# Mutating a minibinder against a Lachnospiraceae aldo/keto reductase

A leucine on a helix of this Lachnospiraceae aldo/keto reductase family protein lies between two glutamates and near an accessible strand, offering hydrophobic surface, charge and backbone hydrogen bonds in one site. An 83-residue minibinder covers it with its first helix and fourth strand. All structures and binding effects here are computed and would need testing in the laboratory.

Target, possibly a single domain: MIKGYSNVAMSRLTLGTHLGDVTDTVSKQYRGAIEYALQHGINTIDGAINYRGMLSEKDEGIALRALIESCALRREDFCITSKAGLLFGDITERINPKMYLENILKPQGITEEDFYQYDGLYQTLNPTFFEIALEKSLQNL

Starting binder and first lead: GRERLRDRLRRLFEAIIRRILKGLRRRGRDFEIRRIRVDDGSVRAELKPRNSDDPELRILVEIRHEEDPDRVEVRFYFISPPR

Co-folded model of the target and the binder:
Amino acid sequence: MIKGYSNVAMSRLTLGTHLGDVTDTVSKQYRGAIEYALQHGINTIDGAINYRGMLSEKDEGIALRALIESCALRREDFCITSKAGLLFGDITERINPKMYLENILKPQGITEEDFYQYDGLYQTLNPTFFEIALEKSLQNL
Amino acid sequence: GRERLRDRLRRLFEAIIRRILKGLRRRGRDFEIRRIRVDDGSVRAELKPRNSDDPELRILVEIRHEEDPDRVEVRFYFISPPR
Repeated sequence: MIKGYSNVAMSRLTLGTHLGDVTDTVSKQYRGAIEYALQHGINTIDGAINYRGMLSEKDEGIALRALIESCALRREDFCITSKAGLLFGDITERINPKMYLENILKPQGITEEDFYQYDGLYQTLNPTFFEIALEKSLQNL
Repeated sequence: GRERLRDRLRRLFEAIIRRILKGLRRRGRDFEIRRIRVDDGSVRAELKPRNSDDPELRILVEIRHEEDPDRVEVRFYFISPPR
């Protein structure tokens, strides 16, 4: 439960979005699971921009828009969380994390020196990176 | 001691949040900081969009200070729908 929120009490159970293959079949399964869960007692989806090459966050956005468009739920009835700090790509644009660093981040002054390698992943504390990630998550969700 | 550490954490994370907001403003998104709280090595900020013509969106930026200095979790909460 997130303290300080007066409008939404987060459920004790959340739906995670980090597991699974990067395929259309898994995307359809995730969208269905999200739509079902939000209509049956879960009001929080836990994600991150880098899950499944950004496809999980895009699947979340598609499912949420479908629920709102069909009037099954209102946006204020649920909470979406995301996370940033790990280098990410965008599988739908065929951009892996290394290409993202070279083509998107370096022109903005973010280089390999801004990252630490952590368990096969690259982590940064650079505020510009968080800005970029948050903007992308706002677009996806 | 503890008060000094809290003040340093607050200043550090507030600077990070303001840098993020400055970047978002250049991208056409203008958010105001409504509240910043410092609790046990974390900073939470409630951000509200300023433009009445934009979708209403509330974002909580929670920067968790972990005991491992190589790990910081920045979590975003999207609570209000866009208009």

Mutations always belong to the binder.

## R29L and P81A

In the loops, R29 forms a salt bridge with target E135 and touches L138, while P81 meets target R75 and E76. Predicted binding is essentially unchanged, and the lead stays. Both replacements largely disengage, but binder R19 gains contacts that may compensate.

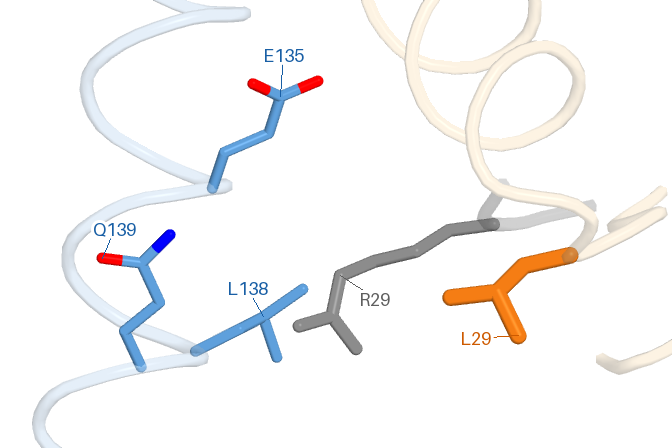
R29L near target E135 and L138, with the old side chain gray, the new orange and target residues blue. Each close-up shows one of several predicted models, with close polar atoms joined by dashes; only those that persist from model to model count as bonds in the text.

## L24I, L60Q and R75I

Helix residue L24 touches target L134 and E135; strand residues L60 and R75 touch target Y5 and T81/K83, respectively. The variant scores below the lead. Isoleucine 75 removes a like-charge pairing with target K83, but positions 24 and 60 lose their packing, perhaps at greater cost.

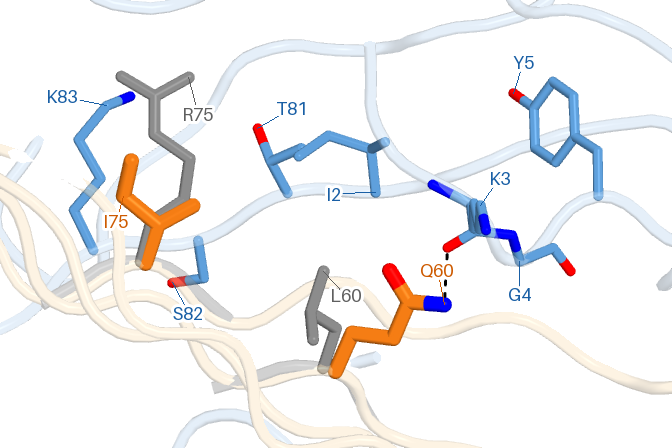
R75I and L60Q near target Y5, T81 and K83.

## R58Q and F76R

Strand residue R58 grazes target N7. F76 pairs its backbone with target S82 and contacts A84 and L134. Predicted binding is about the same, so the lead stands. Arginine keeps little contact, but the binder shifts, bringing its Q58 to target Y5 and its L57 to target L134, possibly offsetting the loss.

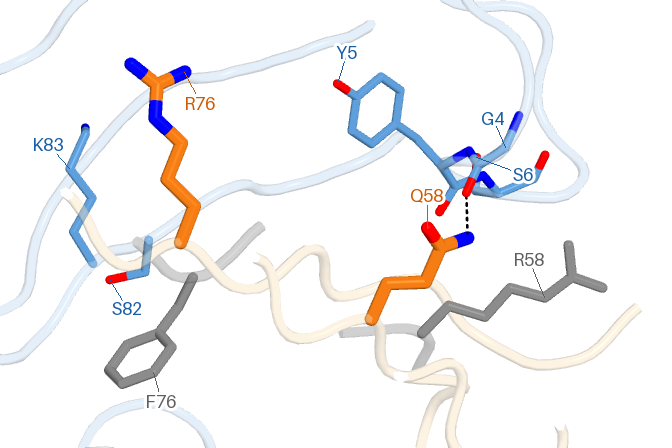
F76R and R58Q near target Y5, S82 and K83, with the old binder laid onto the new pose.

## R26H, V74I and R75W

Helix residue R26 brushes target E131, V74 meets target A84 and F130, and binder R75 lies against target T81 and K83. This is a poorer predicted binder. Isoleucine preserves valine's contacts, whereas histidine disengages and tryptophan loses target T81. No single cause is evident.

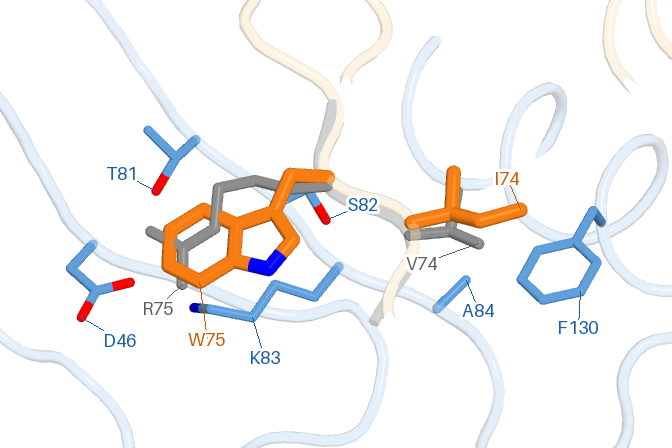
V74I and R75W near target T81, K83, A84 and F130.

## L24V, L60F and V72K

L24 contacts target L134 and E135, L60 target Y5, and strand residue V72 target L125. The variant scores far below the lead, with no reliable placement. Lysine beside a hydrophobic patch is one plausible cause.

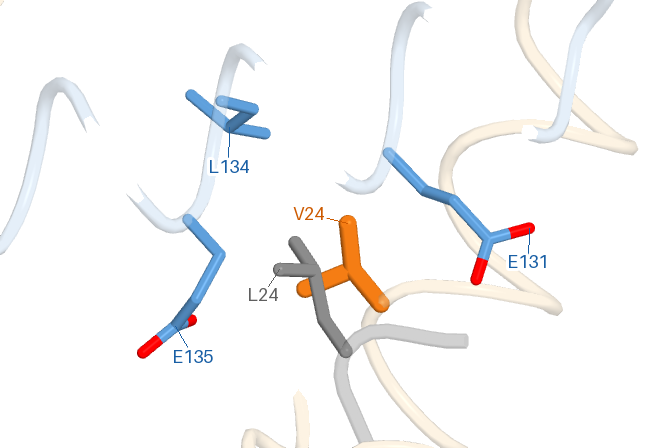
L24V near target E131, L134 and E135.

## R29K, L60W and F76M

R29 pairs with target E135, L60 touches target Y5, and F76 reaches target A84 and L134. Predicted binding is reduced. Methionine retains target L134 and the backbone bond, but lysine loses the salt bridge and tryptophan moves to target G4. Lost helix packing against target F130 may contribute.

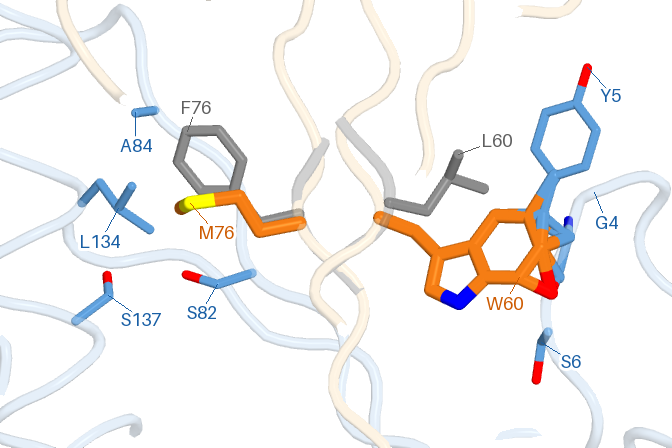
F76M and L60W near target G4, Y5, S82 and L134.

## Y77I and F78M

On the fourth strand, Y77 touches target I2, M10, C79 and T81. F78 hydrogen-bonds to target R75 and I80 and nestles among I80, L134, L138 and L141. The modelled interface improves, and both mutations enter the lead. Isoleucine keeps only target T81; methionine keeps the I80 backbone bond, L138 and L141. These narrower contacts do not explain the gain, though isoleucine generally favors strands.

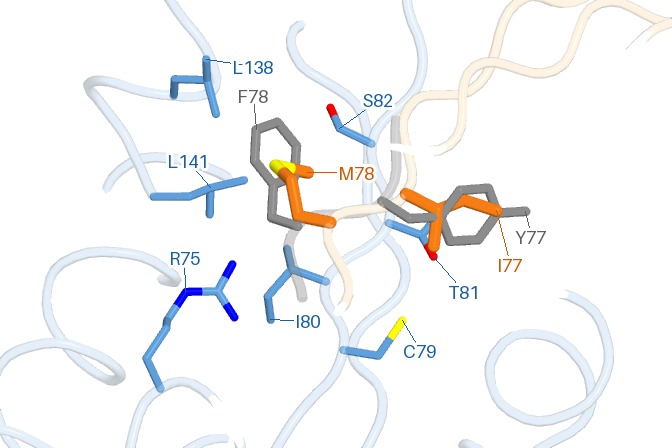
F78M and Y77I near target I80, T81, L138 and L141.

## D68E and R83S

In the loops, D68 hydrogen-bonds to target Y118 and R83 grazes target E76. The variant scores below the current lead. Serine remains marginal, while glutamate loses the hydrogen bond, perhaps because it is too long.

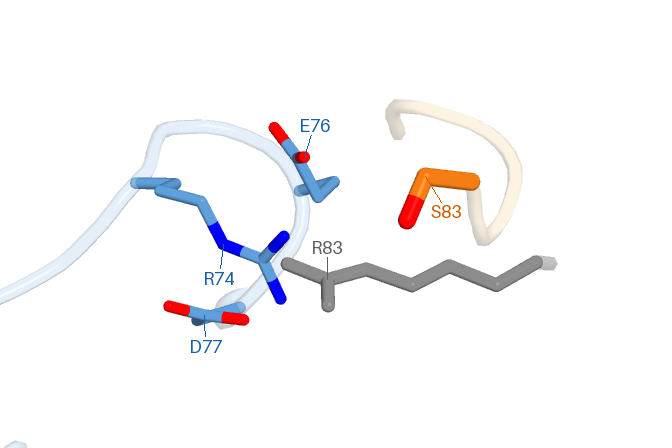
R83S near target R74, E76 and D77.

## R27E, E46I, L57D and S80P

Helix residue R27 forms a salt bridge with target E135, and loop residue S80 touches target E76. E46 and L57 have no lasting contacts. Predicted binding is improved, and all four mutations are carried forward. Isoleucine reaches target Y5, aspartate pairs with target R75, and proline rests against target R75 and E76. Together these probably outweigh placing glutamate near target E135.

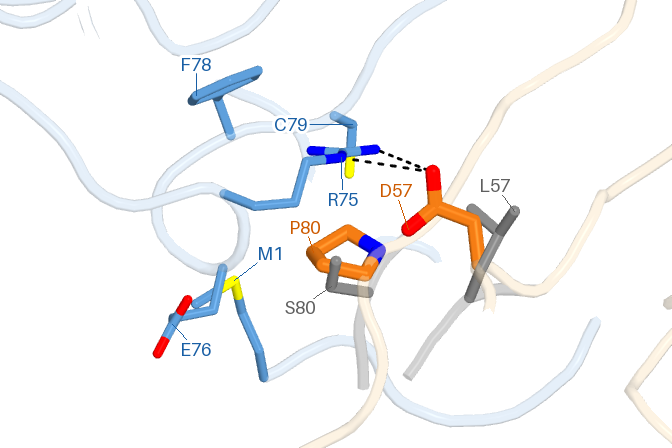
S80P and L57D near target R75 and E76.

## L12F, R37K, R44G and P80F

Helix residue L12 touches target L125, and P80 target R75 and E76; strand residues R37 and R44 make no steady contact. This is a much poorer predicted binder, without a dependable pose. The aromatic rings may crowd the interface, or glycine may destabilize its strand.

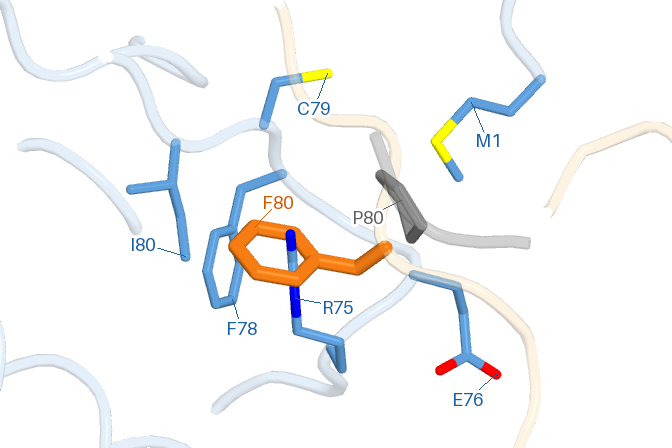
P80F near target R75 and E76, with the variant laid onto the earlier pose.

## G23A, L60I and M78F

Helix residue G23 skims target E131, and L60 is now disengaged. M78 hydrogen-bonds to target R75 and I80 and touches I80 and L138. The variant scores above the current lead and replaces it. In a shifted pose, alanine meets target E131 and L134, and the restored phenylalanine adds target L134 and L141; isoleucine stays clear. Fuller hydrophobic packing probably helps, as may a new salt bridge from binder R26 to target E135.

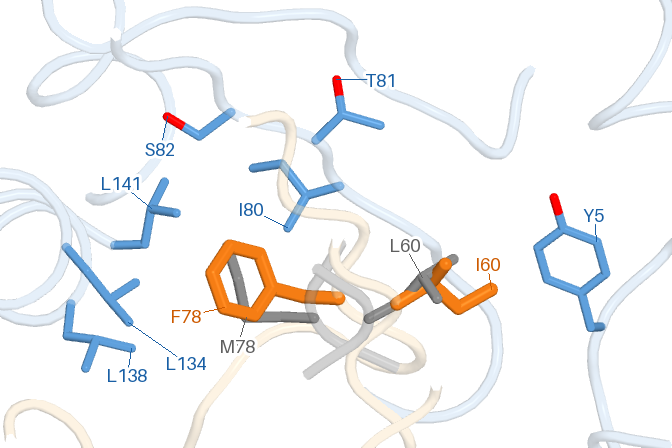
M78F and L60I near target I80, L134, L138 and L141.

## K22L, A23I and R71I

Helix residues K22 and A23 contact target E131, with A23 also reaching L134; strand residue R71 touches target Q123. The modelled interface deteriorates sharply, leaving no credible pose. Isoleucine may overfill the space at 23, and losing lysine removes a charge suited to the acidic helix.

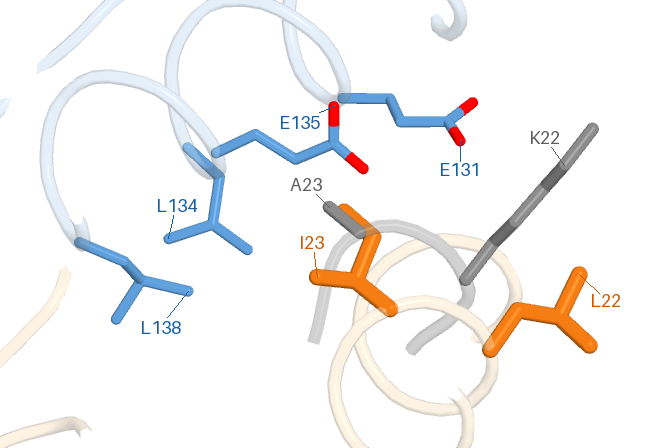
A23I and K22L near target E131, L134 and E135.

## I17V and P81A

Helix residue I17 makes no lasting contact. P81 now touches target L64, R75, F78 and I80, and its backbone bonds to target R75. Predicted binding is reduced. Alanine loses all these contacts. The earlier variant carrying P81A scored level, so proline may matter more in this pose, although I17V could contribute.

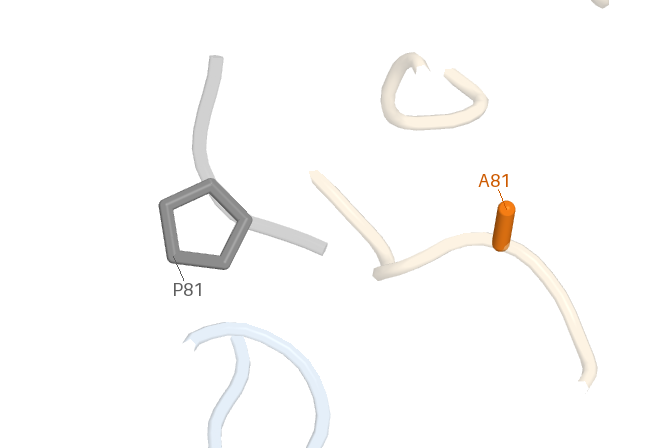
P81A, with the old binder laid onto the new pose and no target residue close enough to draw.

## L12Y, E27D and F78Q

L12 touches target L125 and P127, E27 lies by target E135 and L138, and binder F78 fills the hydrophobic patch around target L138. The variant scores below the current lead. The pose shifts: tyrosine loses target P127, aspartate keeps L138, and glutamine turns to target S6 while retaining its backbone bond. A polar side chain probably suits this patch poorly.

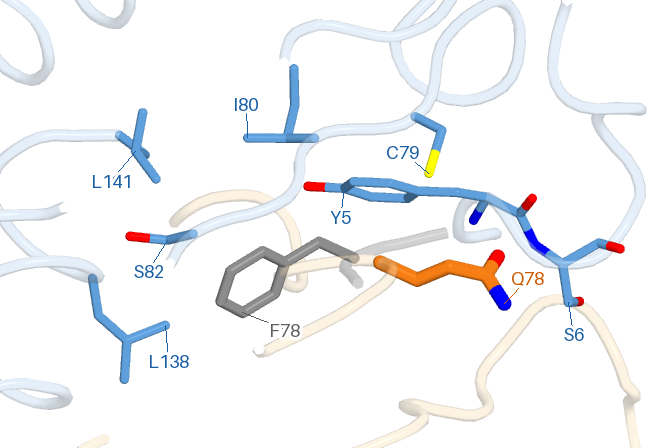
F78Q near target S6, I80, L138 and L141.

## L12R and R19L

L12 rests against target L125 and P127, while R19, on the same helix, touches target P127 and forms a salt bridge with E131. Predicted binding is greatly reduced. Arginine 12 keeps only target L125; leucine 19 touches target P127, T128 and E131 but cannot pair charges. Both positions appear chemically mismatched.

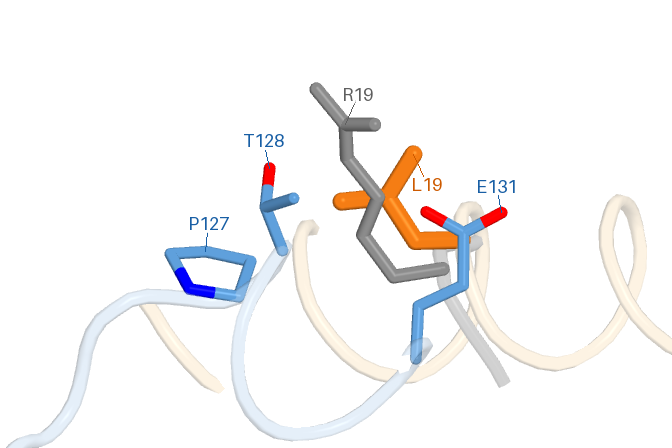
R19L near target P127, T128 and E131.

## R11P, R19L, R29Q and P81A

R11 has no steady partner, R19 pairs with target E131, R29 grazes target L138, and P81 sits by target R75. The variant scores far below the current lead and finds no convincing placement. Proline may disrupt the helix, compounding the removal of interface side chains.

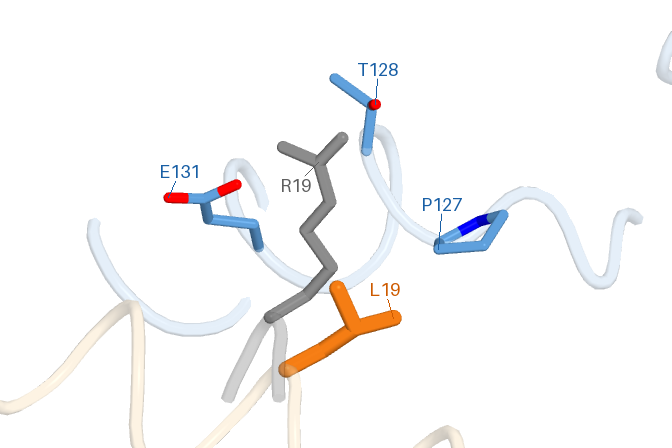
R19L near target P127, T128 and E131.

## R19L and V72N

R19 pairs with target E131, and V72 contacts target L125 and F130. The result is a far poorer predicted binder with no trustworthy pose. Every variant carrying R19L, or a polar residue at 72, falls steeply, which implicates both positions, though neither is mutated alone.

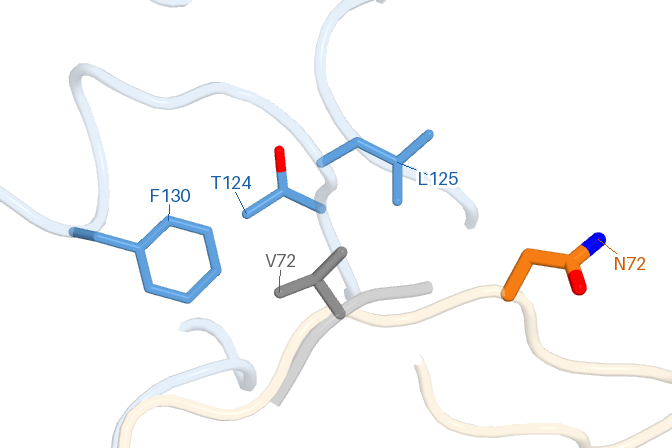
V72N near target L125 and F130, with the variant laid onto the earlier pose.

## What the target asks of a binder

The best design scores far above the start and has a confidently predicted interface. It carries G23A, R27E, E46I, L57D, L60I, Y77I and S80P, with phenylalanine restored at 78.

Final binder: GRERLRDRLRRLFEAIIRRILKALRREGRDFEIRRIRVDDGSVRAILKPRNSDDPEDRIIVEIRHEEDPDRVEVRFIFIPPPR

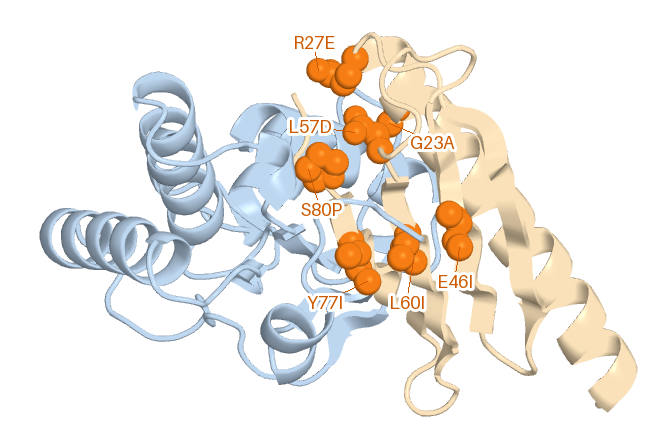
The final complex, with the target pale blue, the binder pale orange and side chains differing from the start as orange spheres.

The predictions favor a strand whose positions 74, 76 and 78 pair backbones with target A84, S82 and I80. Its hydrophobic side chains cover the neighboring surface: V72 meets target L125 and F130, and F78 meets target L134, L138 and L141. Position 76 appears more tolerant.

On the binder helix, they favor leucine at 12 and 24, a small alanine at 23, and positive charge, especially R19, facing target E131 and E135. Around target R75, they favor aspartate at binder position 57 and prolines at 80 and 81.

They argue against polar residues at 72 or 78, bulk at 12, 23 or 80, and removing the charge at 19. Because mutations always come in groups, each individual preference remains an inference.